The target is an adhesin from Microvirgula aerodenitrificans, possibly a single domain of it.

Target sequence: MERLGLSNNASGQEILADHFKMVSQGKGNIINSFTNKYGSFEVRDSLLIGSSGKAVKLETTFQKMPDGSRRVIATIPRR

Starting binder: SDVEEAYERAIGTLAELMSDGDVKEAKREARKAIKIYEKSNPEAGKKFLKELDKVEDKESLIELLIKFLEFLQ

A model of the two together, with the target as the first chain:
Amino acid sequence: MERLGLSNNASGQEILADHFKMVSQGKGNIINSFTNKYGSFEVRDSLLIGSSGKAVKLETTFQKMPDGSRRVIATIPRR
Amino acid sequence: SDVEEAYERAIGTLAELMSDGDVKEAKREARKAIKIYEKSNPEAGKKFLKELDKVEDKESLIELLIKFLEFLQ
């Protein structure tokens, strides 16, 4: 949370959830995809802007659910 | 590659844990992922395996898997 420039509370969690929803619907942000016995996954690239104005690059892995929705599995900050 | 396979297995293991998968099974799958990585980086792999041996609950296992994924990037 704090590494992302967000409060570690309900507001910070809502900001992340809103961000992930937007990322999952993005066009051209898929940087990798793979399928294994656990499911089908996509890795998407994004920038999260914190309250300080500092941008954090995120690589977020989503699971592609059978109903077409995307579930966040992990998000990894990078430089 | 070993790093890529370890990554994909760790992601799958996390997905199963989030779907109320069995923690003991997930721990076995996490061990497999880390052992694959160990082929490429024995010191780091051994360190993660020692940490995994201490893990007994879902939340700790999720935390360790996230740490592992961050390490792999």

Every structure and outcome here comes from computational prediction, with no affinity measured.

Q: What does L69F do to the starting binder?

A: The predicted effect is strongly negative. L69, in the binder's fourth helix, rests against target I76. Phenylalanine keeps that contact and reaches target A74, while binder Y7 also meets I76. However, binder E70 loses its packing on I76, as does binder E29 on target Y38. The larger ring may nudge its neighbors out of place. The starting design remains the parent.

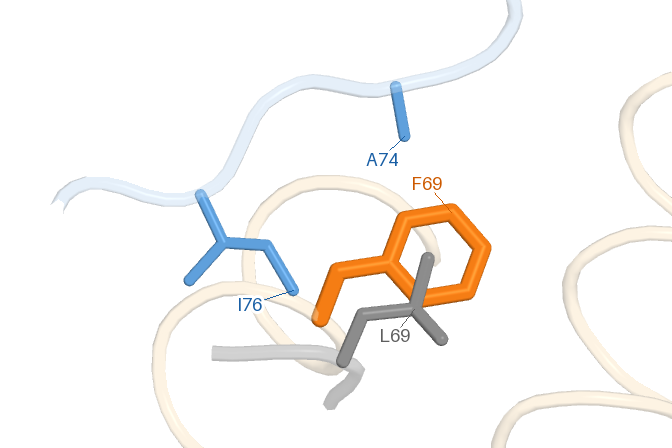
L69F beside target A74 and I76, with the old side chain gray, the new one orange and target residues blue. Throughout, dashed lines are the polar contacts of just the one model drawn; only those that persist from model to model count as bonds in the text.

Q: How does R9T/L72M fare?

A: This pair has a positive predicted effect and becomes the parent. In the first helix, R9 has no stable target contact, whereas T9 grazes target N36 and Y38. Position 72, in the fourth helix, makes no lasting contact either way. Binder Y7 loses its hydrogen bond to target T61, and binder I11 its packing on target I73. These contacts don't explain the gain, and neither replacement can be credited alone.

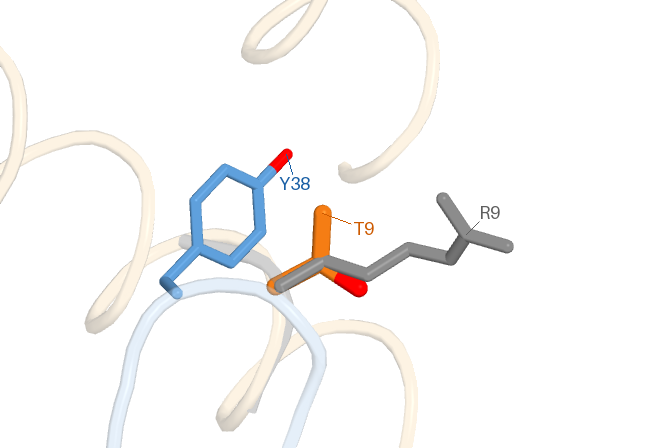
R9T near target Y38.

Q: What happens with Y7F/I11K?

A: The predicted effect is sharply negative, with no reliable bound arrangement, and the parent stays. Both positions lie in the first helix. Y7 only brushes target I76, but I11 nestles against target F34, F41 and T61. Putting a charge on that largely nonpolar patch is the likelier problem, although the replacements are not tested separately.

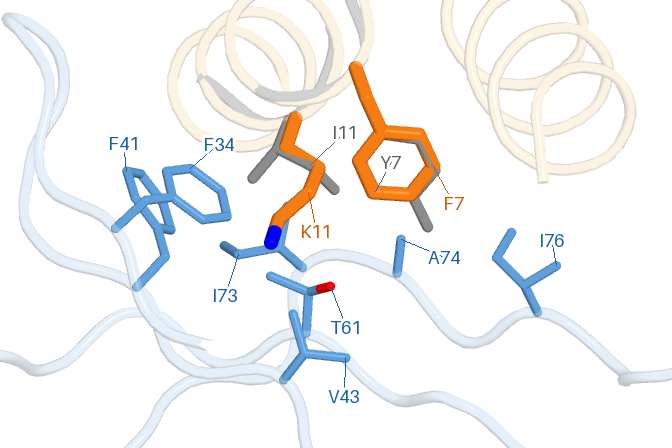
Y7F/I11K laid onto the parent's pose, with target F34, F41, T61 and nearby residues.

Q: What about I62L?

A: The predicted effect is neutral, so it is not kept. Neither side chain at this fourth-helix position holds a contact with the target. Elsewhere, binder I11 regains target I73 while binder L69 lets go of target I76.

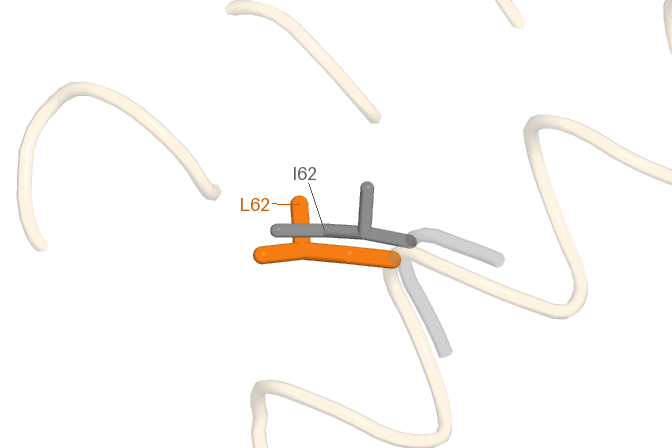
I62L, with no target residue close enough to draw.

Q: How does the binder respond to A15L?

A: With a strongly negative predicted effect, and the model can no longer place it with confidence. In the parent, which is retained, first-helix A15 sits against target F41 and I73 while its backbone hydrogen-bonds to target R71. Such a close approach probably leaves room for a methyl group but not for leucine.

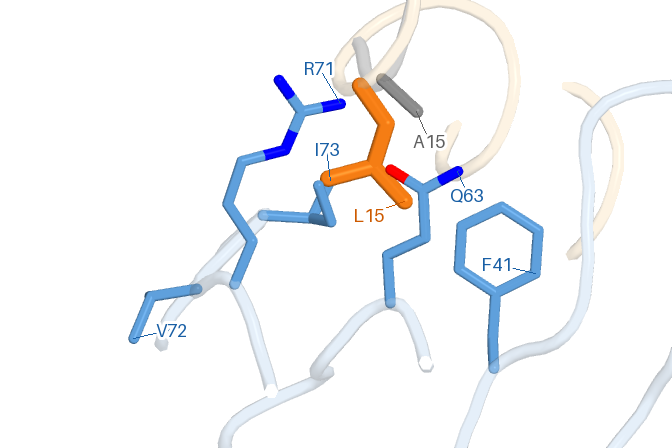
A15L laid onto the parent's pose, with target F41, Q63, R71, V72 and I73.

Q: What does E16K do?

A: Its predicted effect is positive, and it joins R9T/L72M in the new parent. Glutamate and lysine both lie against target Y38 from the first helix, so the contacts alone don't account for the improvement. Lysine's long hydrocarbon stem can suit an aromatic neighbor, but shedding the negative charge may be what matters.

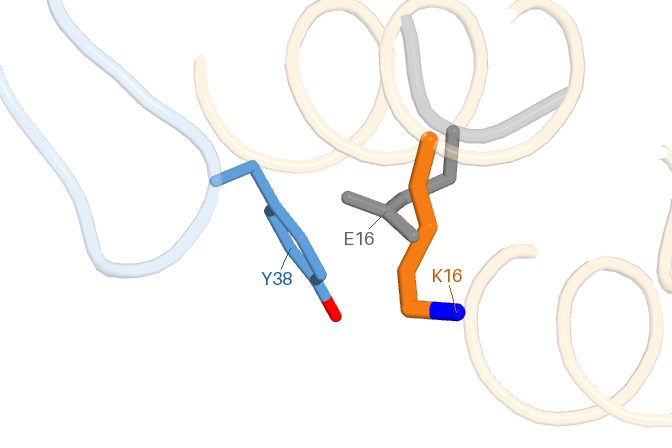
E16K beside target Y38.

Q: What follows from Q73N?

A: The prediction is essentially unchanged, and the parent stands. The binder's last residue rests on target I76 as either glutamine or asparagine, so the shorter amide seems to serve equally well.

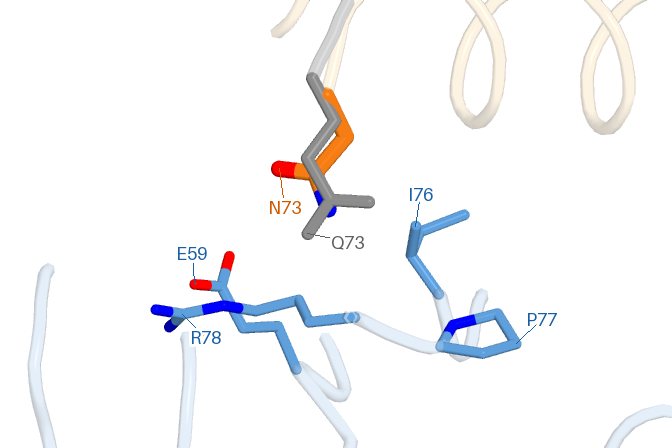
Q73N with target E59, I76, P77 and R78.

Q: How does K16F compare?

A: The predicted effect is neutral, and lysine stays. Phenylalanine also leans on target Y38. Binder M18 gains a backbone hydrogen bond to target R71, while binder A15 loses touch with target I73. Since an uncharged ring matches lysine, the earlier gain may owe more to removing glutamate than to adding a positive charge.

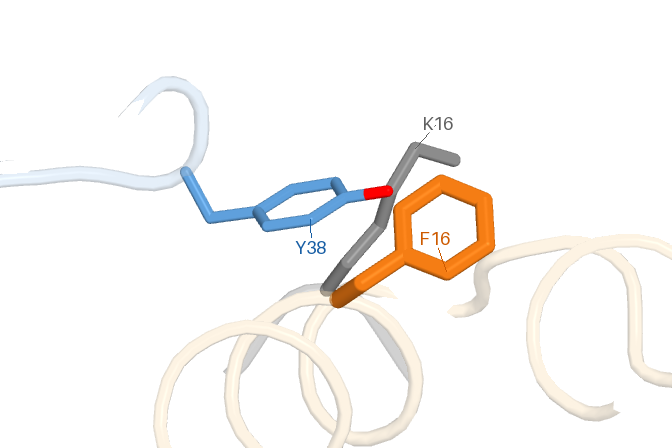
K16F beside target Y38.

Q: And K67R?

A: This candidate comes out level with the parent and is set aside. The replacement preserves the charge at a fourth-helix position where neither residue engages the target steadily. A hydrogen bond appears between binder Q73 and target E59, without a predicted benefit.

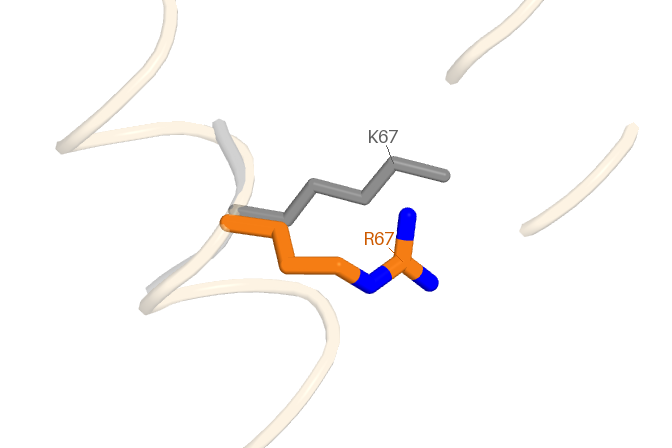
K67R, with no target residue near enough to show.

Q: What does the pair F48Y/Q73N do?

A: Its predicted effect is neutral, leaving the parent in place. Position 48, in the third helix, has no persistent target contact with either ring. N73 keeps the packing on target I76 and adds a hydrogen bond to target R78. As with K67R, an extra polar contact at the binder's tip brings no evident advantage.

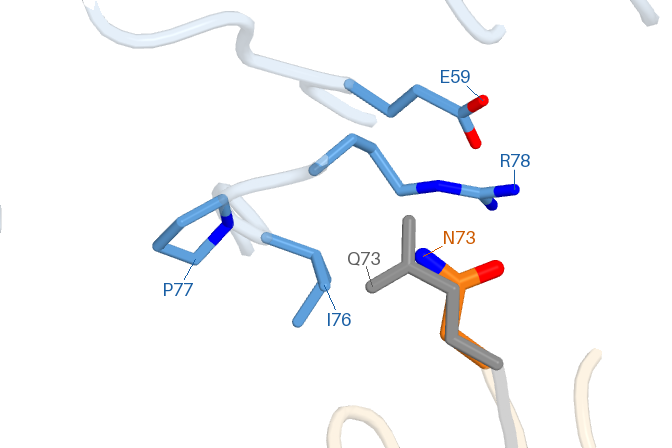
Q73N with target E59, I76, P77 and R78.

Q: How does E8L/S19N fare?

A: The predicted effect is heavily negative, no dependable pose emerges, and the pair is dropped. These positions sit toward opposite ends of the first helix. In the parent, E8 lies against target F34 and hydrogen-bonds to target N36 through a backbone contact, while S19 hydrogen-bonds to target R71. Branched leucine could fit poorly, or the longer asparagine could spoil the bond to R71; this candidate cannot tell us which.

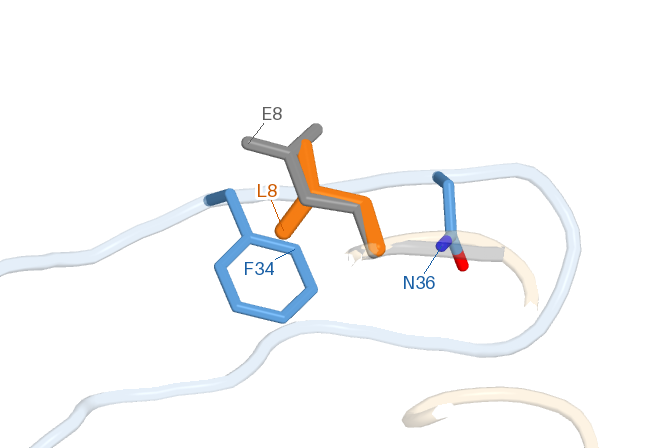
E8L laid onto the parent's pose, with target F34 and N36.

Q: What comes of A15E/E70D?

A: A large negative predicted effect, with no trustworthy placement on the target, so the parent stays. Glutamate brings bulk and charge to A15's snug spot against target F41 and I73. In the fourth helix, E70 forms a salt bridge with target R3 and rests on target I76, and the shorter aspartate might not reach them. Crowding at position 15 would agree with A15L, but either replacement could contribute.

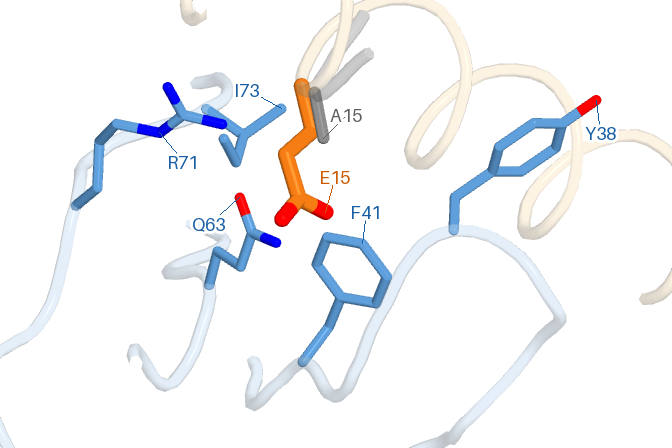
A15E laid onto the parent's pose, with target Y38, F41, Q63, R71 and I73.

Q: What happens with K16F/I66Y?

A: The predicted effect is neutral, and neither replacement is carried forward. F16 again lies on target Y38. In the fourth helix, I66 touches target A74; tyrosine keeps that contact, extends to target I76 and hydrogen-bonds to the backbone of target T75. Binder M18 gains packing and a backbone hydrogen bond with target R71, while binder E29 loses its hydrogen bond to Y38. Since K16F alone is also neutral, position 66 appears to accept a ring without profiting from it.

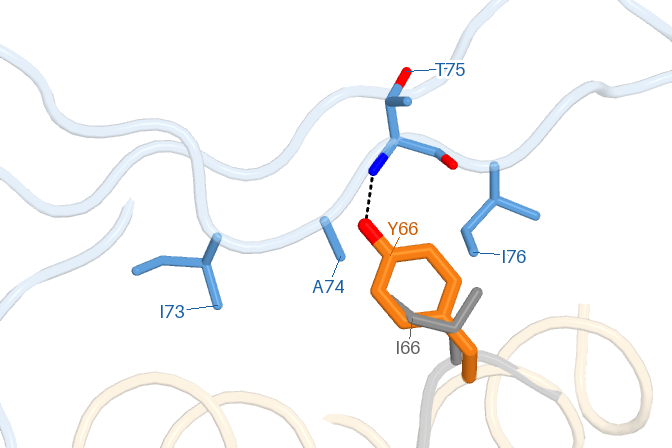
I66Y with target I73, A74, T75 and I76.

Q: What about L14F?

A: Here the predicted effect is strongly negative, the binder's position becomes uncertain, and leucine is retained. L14 presses on target I73 from the first helix. Phenylalanine is also hydrophobic, so its larger, rigid shape is the probable difficulty, either against the target or within the binder.

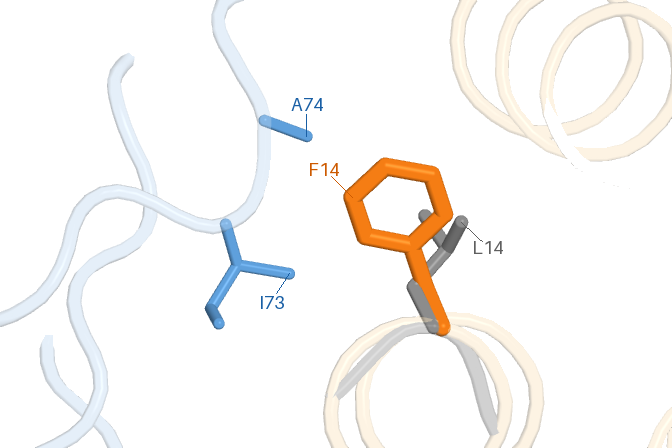
L14F laid onto the parent's pose, with target I73 and A74.

Q: How does E8K/G12Y turn out?

A: The predicted effect is steeply negative, with no convincing bound pose, and the parent holds. Lysine reverses the charge where E8 meets target F34 and N36. One helical turn along, G12 skims target N36, Y38 and F41 with no side chain at all, so tyrosine may simply have nowhere to go. The two effects cannot be separated.

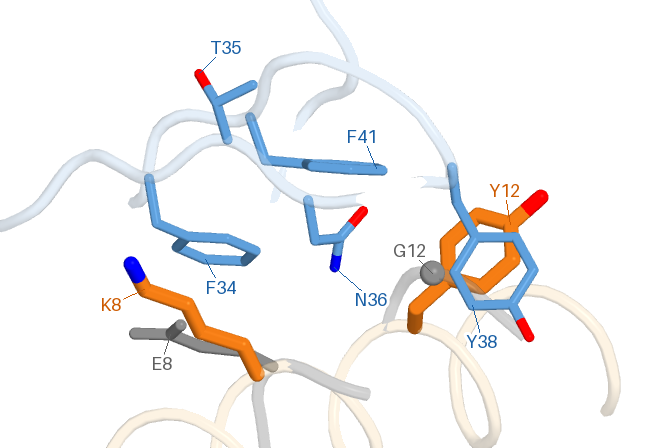
E8K/G12Y laid onto the parent's pose, with target F34, T35, N36, Y38 and F41.

Q: What does I11V do?

A: Its predicted effect is negative, though milder than that of Y7F/I11K, and it is not kept. I11 spans target F34, F41, T61 and I73. Valine, one carbon smaller, holds on to the others but loses I73, and binder I66 also slips off target A74. This patch seems to need isoleucine's full reach.

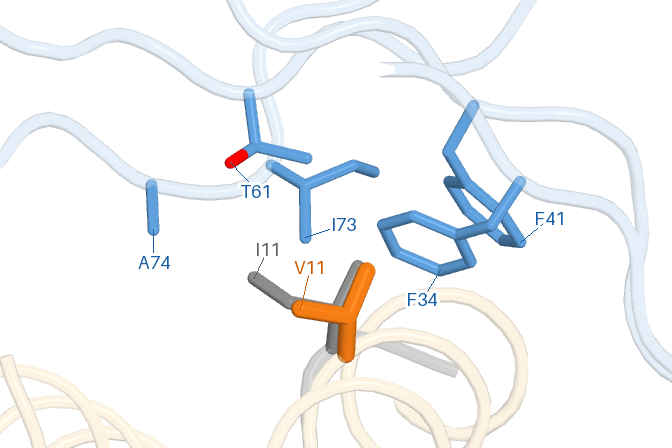
I11V with target F34, F41, T61, I73 and A74.

The best design overall is R9T/E16K/L72M, which improves on the start and has a confidently predicted interface.

Final binder: SDVEEAYETAIGTLAKLMSDGDVKEAKREARKAIKIYEKSNPEAGKKFLKELDKVEDKESLIELLIKFLEFMQ

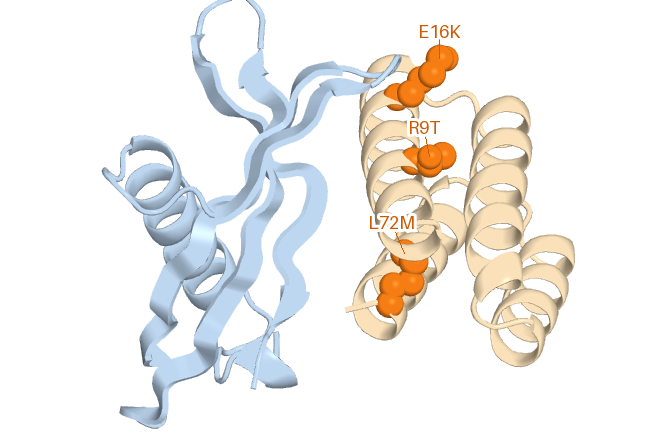
The final complex, with the target pale blue, the binder pale orange and side chains that differ from the start as orange spheres.

The predictions favor a first helix fitted closely to the target's strands around F34, F41, T61 and I73. On the binder, that means isoleucine at 11, leucine at 14 and alanine at 15, with M18 also resting on target I73. G12, E8 and S19 are safest left alone, though they are changed only in pairs. Against target Y38, binder position 16 does better with lysine or phenylalanine than with glutamate.

Around this center, binder E29 pairs with target K37 and hydrogen-bonds to Y38, while binder E70 pairs with target R3 and rests on I76. Binder position 66, on target A74, appears to take isoleucine or tyrosine, and position 73 takes either amide. The predictions weigh against enlarging binder positions 14, 15 or 69, shortening 11, and probably placing charge on the nonpolar patch. Extra contacts at the edges bring no clear predicted gain, so the close central fit comes first.